The binder covers a surface of topoisomerase II from Gammaproteobacteria that takes in two helical stretches, the loops that follow them and several strands. The binder is an antibody Fv, and the target chain may be just one domain of the enzyme.

Target: MARIVIDVNLSAFKYKEMYKGTVKNLVAHSRDGRKVQLPLIAFQKFVTHHGLYGSFEVEFDENKKLIGINKIS

Starting design: VH: EVQLVQSGAEVKKPGESLKISCKGSGYSFTNYTIAWVRQMPGKGLEWMGMINLILDVERYSPSFQGQVTISADKSITTAYLQWSSLKASDTAMYYCARNDPKSFIPLDYWGQGTLVTVSS VL: DIVMTQTPLSSPVTLGQPASISCRSSQSLDQYPIYRPLSWLQQRPGQPPRLLIYKVSNRFSGVPDRFSGSGAGTDFTLKISRVEAEDVGVYYCMQTLQLPYTFGGGTKVEIK

The two are predicted to dock like this:
Amino acid sequence: MARIVIDVNLSAFKYKEMYKGTVKNLVAHSRDGRKVQLPLIAFQKFVTHHGLYGSFEVEFDENKKLIGINKIS
Amino acid sequence: EVQLVQSGAEVKKPGESLKISCKGSGYSFTNYTIAWVRQMPGKGLEWMGMINLILDVERYSPSFQGQVTISADKSITTAYLQWSSLKASDTAMYYCARNDPKSFIPLDYWGQGTLVTVSS
Amino acid sequence: DIVMTQTPLSSPVTLGQPASISCRSSQSLDQYPIYRPLSWLQQRPGQPPRLLIYKVSNRFSGVPDRFSGSGAGTDFTLKISRVEAEDVGVYYCMQTLQLPYTFGGGTKVEIK
């Protein structure tokens, strides 16, 4: 099990563009400096009319598959 | 209680326009997605598209892109499905259904359906 | 588009006996274990569909425990442990991994 923390700062406008378009993944940098691609659909529960903002703890299994996301701030 | 109440049955001629409605009540309308599903007589279910009311954006199945318009009026908690020019092949039952994006529960509550008949 | 294939097309069942409905997706639904995007709907005669199962195995509110879902990857199953008269209808699987969302062709459960 691996856990990383990412900070996400997507305006409503940018999120809508990704939602409407062919973009399927959110690209983010973890606090430890790694570039990660995460499925955009996995964050939908945290979206508001302001967009997608927050710090998230992201959990992966041994095959690097996404198994958990928790909003920590 | 969560309810989706659809407008009544319609009998139309080819070439006419039509707008049918789906009124949500008993929940916070703007925190959900409303989907439209077609069921042709004696056939299965087809997902037509949806409107995400958190972001005011719609997505369509490729089969329905350009054929219908999905919209909503948040002030009266109502979603719409609209044709500018009906065809006989649009004869079907049309359902609205709610998605809960936060819980990943798709199509959890359904409207009663609106029968649209387009006679050639 | 993800194609959802159901078998059987028709399932005549004696009251009180089990029924089993199979659903196969054209691609794996396990890419995102976080939400497992396979659901089952029931449509009784003359009624709108209703949600039975979401996330492969979770019963929706008000659904009797005689309904259960299982599966992984591309293969999923809905079981009714003891079929009752009110279970007559058409059952659909549905994937919500990617747009457009797609349904299986349906399985008609009927009493013989």
């Amino acid at each position: 099990m691996a856990r990383i923390v990412i900070d996400v700062n997507l305006s409503a406008f940018k999120y809508k563009e990704m939602y409407k378009g062919t973009v399927k993944n959110l690209v983010a940098h973890s606090r430890d400096g790694r570039k990660v691609q995460l499925p955009l659909i996995a964050f939908q529960k945290f979206v508001t009319h302001h967009g997608l903002y927050g710090s998230f703890e992201v959990e992966f299994d041994e095959n690097k598959k996404l198994i958990g996301i928790n909003k920590i701030s | 209680e969560v309810q989706l109440v659809q407008s009544g049955a319609e009998v139309k001629k080819p070439g006419e326009s039509l707008k049918i409605s789906c009124k949500g009540s008993g929940y916070s309308f703007t925190n959900y997605t409303i989907a439209w599903v077609r069921q042709m007589p004696g056939k299965g279910l087809e997902w037509m598209g949806m409107i995400n009311l958190i972001l005011d954006v719609e997505r369509y199945s490729p089969s329905f892109q350009g054929q219908v318009t999905i919209s909503a009026d948040k002030s009266i908690t109502t979603a719409y499905l609209q044709w500018s020019s009906l065809k006989a092949s649009d004869t079907a039952m049309y359902y609205c259904a709610r998605n809960d994006p936060k819980s990943f529960i798709p199509l959890d509550y359904w409207g009663q359906g609106t029968l649209v008949t387009v006679s050639s | 588009d993800i194609v959802m294939t159901q078998t059987p097309l028709s399932s005549p069942v004696t009251l009180g006996q089990p029924a089993s409905i199979s659903c196969r997706s054209s691609q794996s639904l396990d890419q995102y274990p976080i939400y497992r995007p396979l659901s089952w709907l029931q449509q009784r005669p003359g009624q709108p569909p209703r949600l039975l199962i979401y996330k492969v195995s979770n019963r929706f509110s008000g659904v009797p425990d005689r309904f259960s879902g299982s599966g992984a990857g591309t293969d999923f199953t809905l079981k009714i442990s003891r079929v009752e008269a009110e279970d007559v209808g058409v059952y659909y699987c549905m994937q919500t991994l990617q747009l457009p969302y797609t349904f299986g062709g349906g399985t008609k459960v009927e009493i013989k």

Every structure here is predicted, and every binding outcome is computed from those structures rather than measured. Binder residues are marked heavy or light and numbered sequentially along each chain, not by an antibody scheme.

At the start, CDR-H2 covers the target's helical residues from Ala12 to Lys20 and reaches Val47 and Thr48. CDR-H3 lies against target Ala42, Gln44 and Lys45, while CDR-L1 meets target Pro39, Ile41 and the strand from Lys65 to Ile69.

## Mutant 1

Heavy F104L with light P33I gives weaker predicted binding than the starting design. Heavy Phe104 in CDR-H3 originally rests on target Ala42 and Gln44, and light Pro33 in CDR-L1 on target Lys65 and Ile67. Losing either aromatic surface or proline's rigidity could hurt, but the mutant cannot be placed reliably, so the cause stays open.

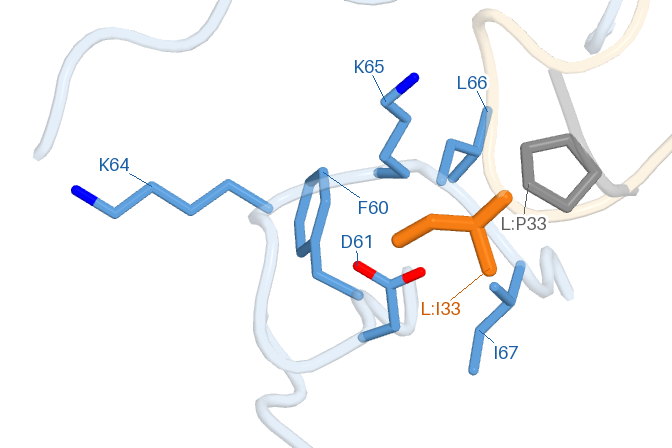
Light P33I laid onto the earlier design's pose, with the old side chain gray, the new one orange and target residues, including Lys65 and Ile67, blue. Dashes in these pictures mark polar contacts in a single prediction; only those that persist from model to model count as bonds in the text.

## Mutant 2

The calculation disfavors heavy L55F with light Q31Y. Heavy Leu55 in CDR-H2 nestles among target Ala12, Tyr15, Lys16 and Val47, whereas light Gln31 only grazes target Lys65. A rigid ring may fit poorly in leucine's place, though there is no dependable pose to show it and neither mutation is tested alone.

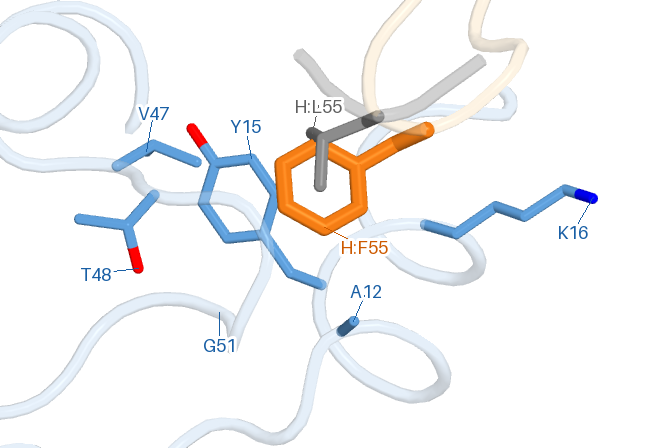
Heavy L55F among target Ala12, Tyr15, Lys16 and Val47.

## Mutant 3

Light T96S leaves predicted binding about the same. Threonine and serine both make only marginal contact with target Ile41 from this CDR-L3 position, so the methyl group appears to matter little. The starting design stays in place.

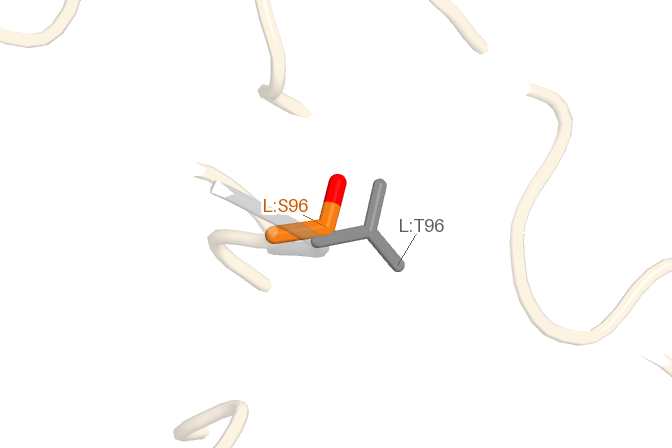
Light T96S, with no target residue near enough to be drawn.

## Mutant 4

Heavy K102D with light P33S is expected to reduce affinity. The first mutation shortens a CDR-H3 side chain that lies against target Lys45 and reverses its charge. The second removes the proline ring beside target Lys65 and Ile67. An acid facing lysine sounds attractive, but aspartate lacks the long hydrocarbon stem that may provide the contact. The modelled pose is too uncertain to check this.

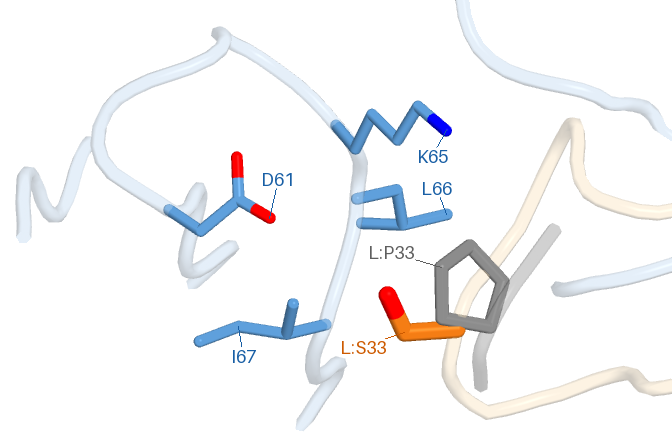
Light P33S near target Asp61, Lys65, Leu66 and Ile67.

## Mutant 5

Pairing heavy K102D with light Y32I also makes predicted binding weaker. Light Tyr32 in CDR-L1 sits on target Pro39, and aromatic rings generally pair well with proline. Again no trustworthy pose emerges. Heavy K102D is common to two weaker mutants, which makes it a suspect, but the lost ring could contribute too.

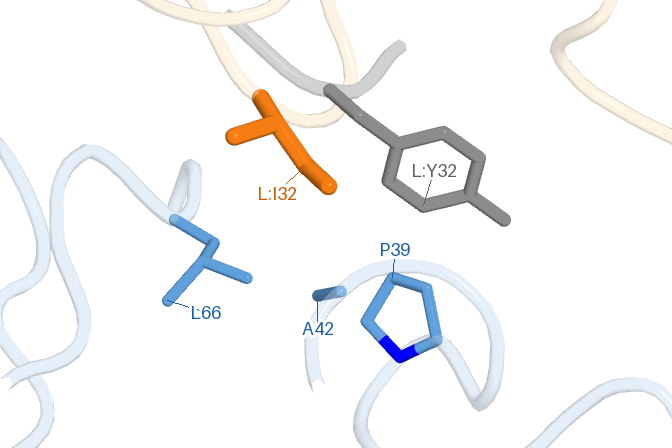
Light Y32I beside target Pro39, Ala42 and Leu66.

## Mutant 6

With heavy F104Y and light Y35L, the Fv is expected to be a stronger binder. Heavy Tyr104 keeps the contact with target Ala42 and adds a hydrogen bond to its backbone, while giving up the contact with Gln44. Light Leu35 touches both target Ile41 and Ala42, where tyrosine reached only Ile41.

The added hydroxyl plausibly anchors the ring, and leucine suits a small aliphatic patch, but their contributions cannot be separated. Both are carried forward in the best design so far.

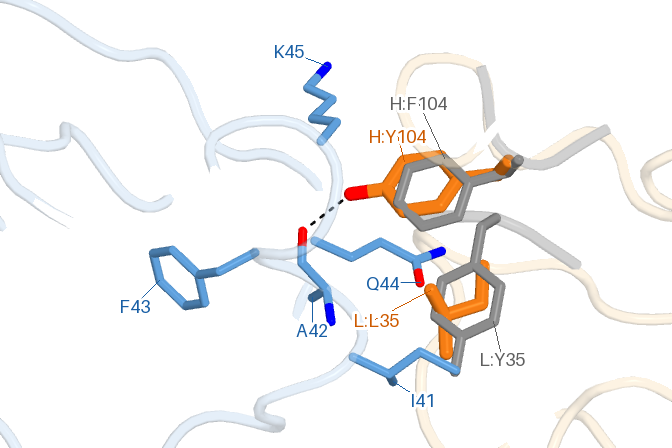
Heavy F104Y and light Y35L around target Ile41, Ala42, Gln44 and Lys45.

## Mutant 7

Light P33S alone makes no appreciable difference to predicted affinity and is not kept. Proline's packing against target Lys65 and Ile67 gives way to hydrogen bonding with the Leu66 backbone. Heavy Pro101 and Tyr104 also gain hydrogen bonds, to target Gln44 and Ile41 respectively. The trade looks even, which points further toward heavy K102D as the problem in mutant 4, although the background differs.

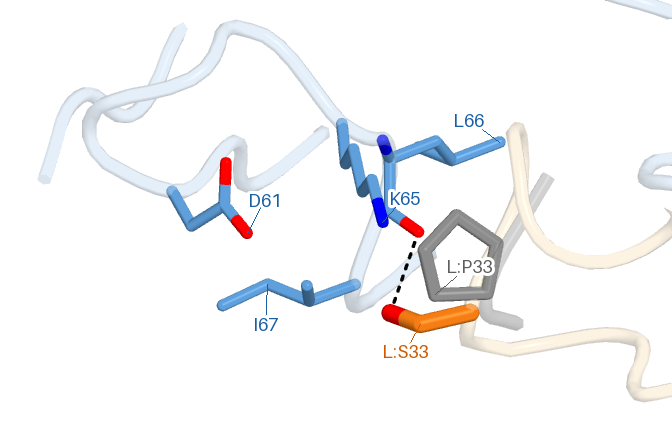
Light P33S alongside target Lys65, Leu66 and Ile67.

## Mutant 8

The calculation is essentially indifferent to heavy V57L. Valine at this CDR-H2 position already contacts target Tyr19 and Lys20, and the longer leucine reaches Lys16 as well. Extra contact with a flexible lysine may be worth little, and valine is retained.

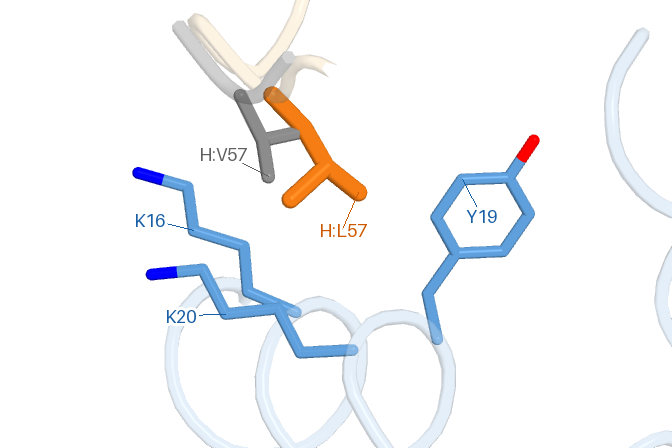
Heavy V57L facing target Lys16, Tyr19 and Lys20.

## Mutant 9

Heavy P101A with light T96S is expected to enhance affinity, and both join the best design so far. Heavy Ala101 lies against target Gln44 as proline did, and light Ser96 still only brushes target Ile41. The new contact appears elsewhere, as a salt bridge from heavy Glu58 to target Lys20.

Since light T96S was neutral in the starting design, alanine is the likelier contributor, perhaps by letting CDR-H3 settle differently. It is never tested alone, however.

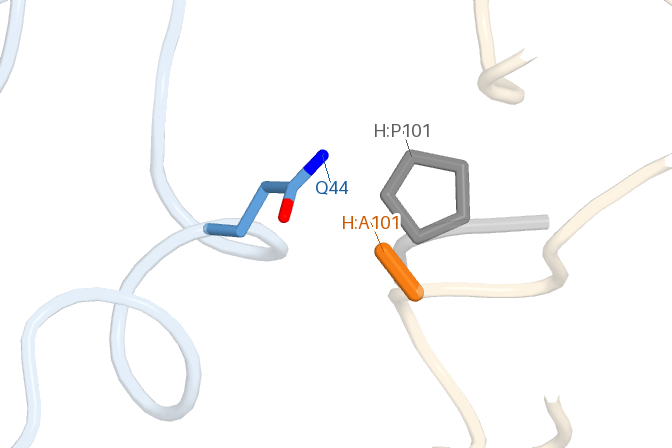
Heavy P101A next to target Gln44.

## Mutant 10

With heavy E58K, predicted binding is weaker. The salt bridge from this CDR-H2 position to target Lys20 disappears, the new lysine finds no lasting partner, and heavy Val57 loses its own contact with Lys20. Replacing an attraction with two neighboring positive charges is a reasonable explanation.

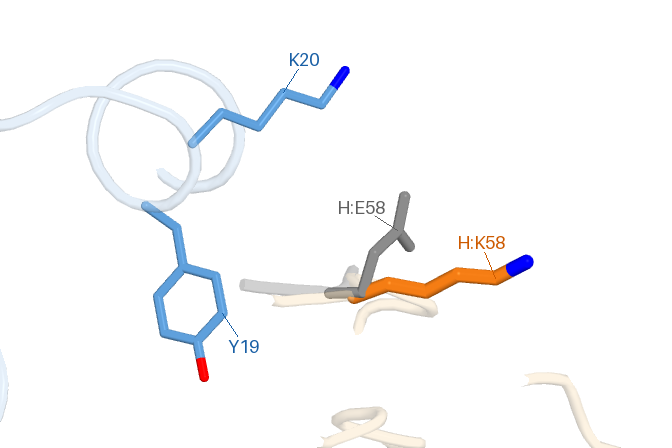
Heavy E58K near target Tyr19 and Lys20.

## Mutant 11

Heavy T33D makes predicted binding much stronger, and this mutant becomes the best design so far. Threonine in CDR-H1 only skims target Tyr19 and Gln44, whereas aspartate forms a hydrogen bond to Gln44. A carboxylate is a good acceptor for a glutamine amide, which probably accounts for much of the gain. Light Gln98 also picks up contact with target Lys24, while the salt bridge from heavy Glu58 to target Lys20 is lost.

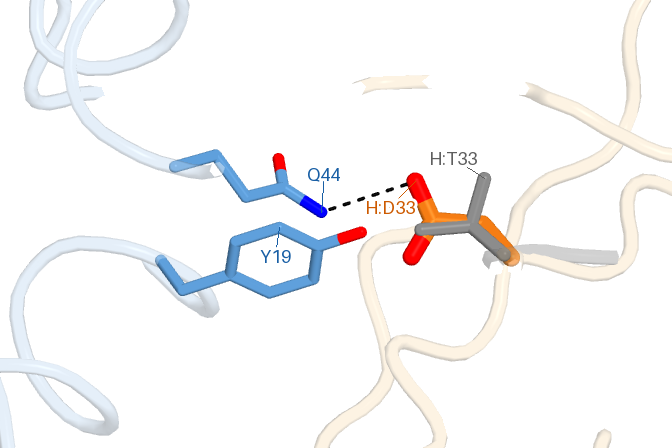
Heavy T33D with target Tyr19 and Gln44.

## Mutant 12

Heavy I54L with heavy Y104F is strongly disfavored by the calculation. In CDR-H2, heavy Leu54 keeps isoleucine's contacts with target Val47 and Thr48 and adds His49. Heavy Phe104 still touches target Ala42 but loses the hydrogen bond to its backbone and the contact with Lys45. The bond from heavy Asp33 to target Gln44 goes too. These losses seem to outweigh the added packing, though either mutation could be responsible.

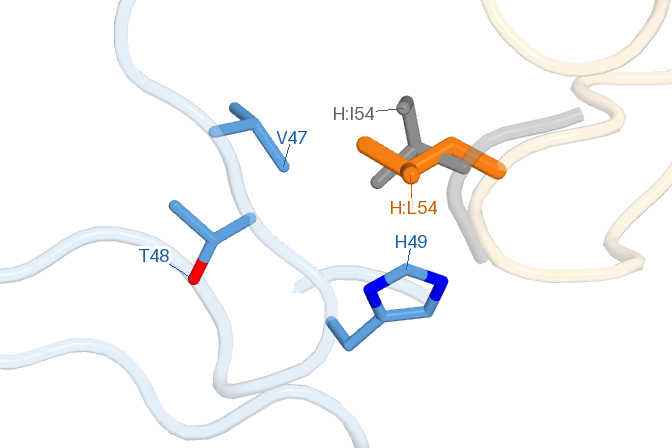
Heavy I54L against target Val47, Thr48 and His49.

## Mutant 13

The mutant carrying heavy Y104F and light Q31P is expected to be a much weaker binder. Light position 31 stays at the fringe of the interface, near target Lys65. Heavy Phe104 again loses the target Ala42 hydrogen bond and Lys45 contact, and heavy Asp33 again loses its bond to target Gln44. The same pattern with two different partner mutations suggests that the tyrosine hydroxyl matters, although proline could also disturb CDR-L1.

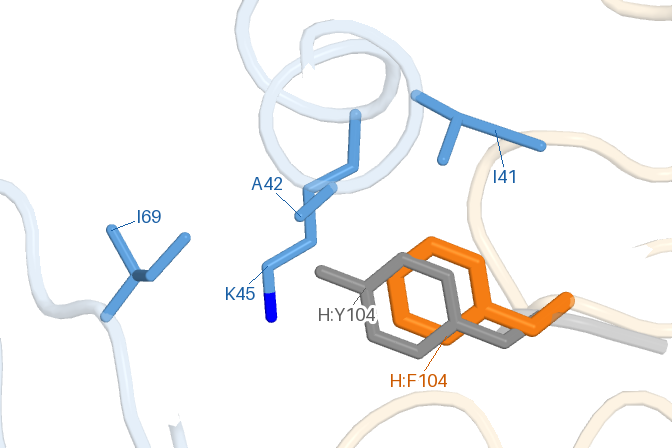
Heavy Y104F near target Ile41, Ala42, Lys45 and Ile69.

## Mutant 14

Heavy E58W plus light I34M is expected to reduce affinity sharply. Light Met34 preserves isoleucine's packing along target Leu66 to Ile69 and its main-chain hydrogen bond with Leu66, and also reaches Ala42. Heavy Trp58, like the glutamate, hardly meets target Tyr19 and Lys20. These local contacts do not explain the drop, but a negative charge is gone, as is the bond from heavy Asp33 to target Gln44.

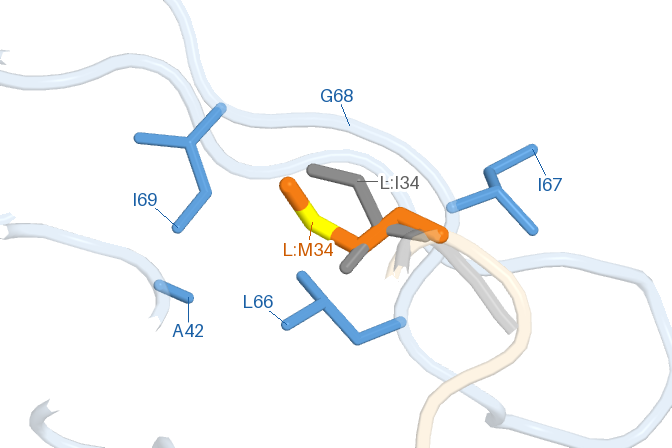
Light I34M with target Ala42 and Leu66 to Ile69.

## Mutant 15

After heavy L55Y and light L97Y, predicted binding is far weaker. Heavy Tyr55 touches the same target residues as leucine but trades a backbone hydrogen bond to Lys16 for a bond to the Thr48 backbone. Light Tyr97 in CDR-L3 loses leucine's faint contact with target Ile41.

Meanwhile, heavy Ile54 comes off target Val47 and Thr48, and heavy Asp33 loses its bond to target Gln44. Together with mutant 2, this suggests that an aromatic ring is too bulky at heavy position 55, though both mutants carry a second mutation.

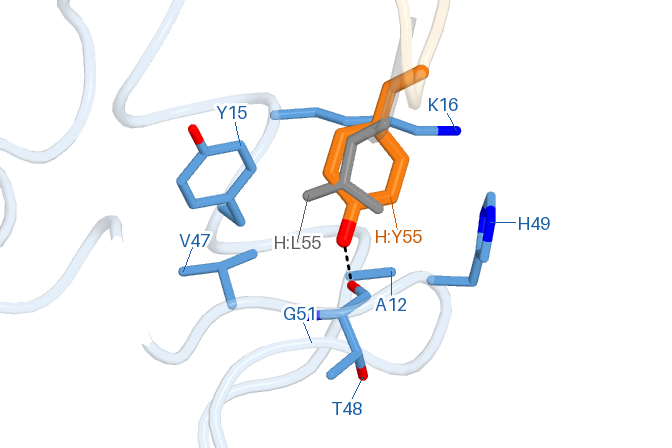
Heavy L55Y among target Ala12, Tyr15, Lys16, Val47, Thr48 and His49.

## Mutant 16

On its own, heavy E58L is heavily disfavored by the calculation. The glutamate makes only glancing contact with target Tyr19 and Lys20, leucine makes none consistently, and neighboring heavy Arg59 loses its packing against Lys20. That is little visible change for so large an effect. The acid may help through longer-range attraction to this lysine-rich surface or by positioning CDR-H2.

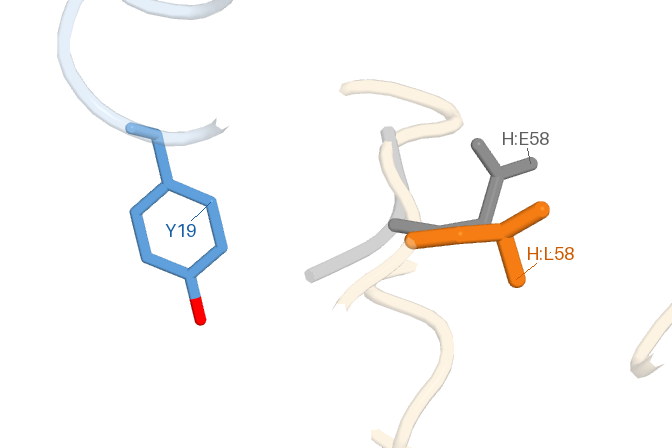
Heavy E58L near target Tyr19.

## Mutant 17

Heavy V57D with heavy E58M gives much weaker predicted binding. Heavy Val57 touches target Lys16, Tyr19 and Lys20 in the best design so far, but aspartate keeps only Lys16, and heavy Met58 has no stable contact. Heavy Asn52 loses target Tyr19, heavy Ile54 loses target Val47, and heavy Arg59 moves a hydrogen bond from the backbone of target Gly21 to that of Lys16. CDR-H2 appears to sit differently, whether from losing the nonpolar valine, the glutamate or both.

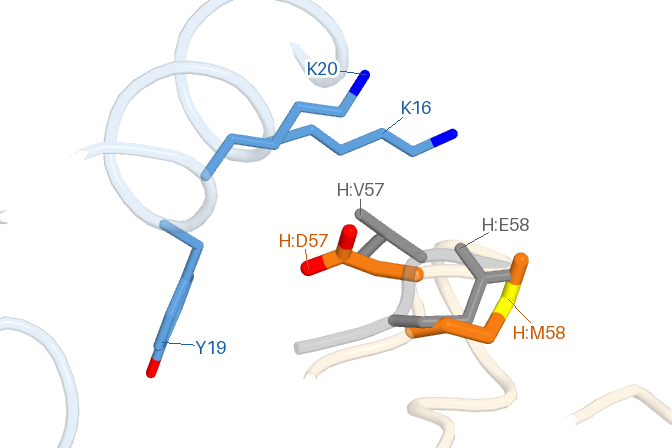
Heavy V57D and E58M opposite target Lys16, Tyr19 and Lys20.

## The resulting design

The best design overall is mutant 11, which is expected to be a much stronger binder than the start and has a confidently predicted interface. It carries heavy T33D, P101A and F104Y, with light Y35L and T96S.

Final design: VH: EVQLVQSGAEVKKPGESLKISCKGSGYSFTNYDIAWVRQMPGKGLEWMGMINLILDVERYSPSFQGQVTISADKSITTAYLQWSSLKASDTAMYYCARNDAKSYIPLDYWGQGTLVTVSS VL: DIVMTQTPLSSPVTLGQPASISCRSSQSLDQYPILRPLSWLQQRPGQPPRLLIYKVSNRFSGVPDRFSGSGAGTDFTLKISRVEAEDVGVYYCMQSLQLPYTFGGGTKVEIK

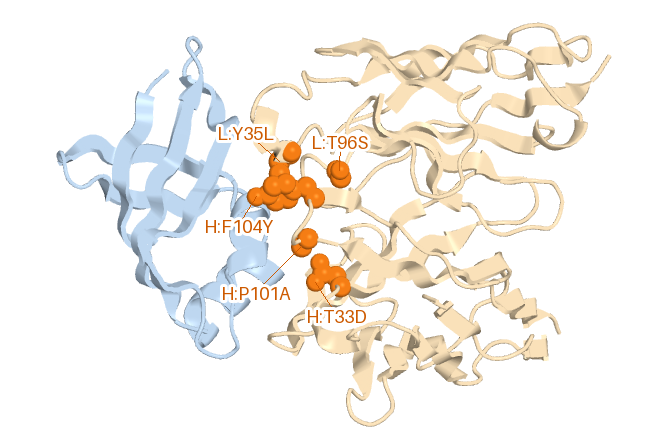
The whole final complex, with the target pale blue, the binder pale orange and side chains that differ from the start as orange spheres.

Around target Ile41 to Lys45, the predictions favor specific hydrogen bonds surrounded by compact packing. Heavy Asp33 bonds to target Gln44 and is the clearest single gain, while heavy Tyr104 bonds to the target Ala42 backbone. Heavy Ala101, heavy Lys102 and light Leu35 supply the packing.

In CDR-H2, they favor aliphatic side chains at heavy 54, 55 and 57 and glutamate at heavy 58, even when it makes little direct contact. On the other side, light Tyr32 meets target Asn25 and Pro39, light Ile34 lies along the target strand from Leu66 to Ile69, and light Gln98 bonds to target Lys24. Serine at light 33 and leucine at heavy 57 are tolerated.

The predictions argue most directly against replacing heavy Glu58 with a basic or nonpolar residue. With less certainty, because the mutations come in pairs, they also disfavor aromatics at heavy 55, aspartate at heavy 57 or 102, and removing the hydroxyl of heavy Tyr104.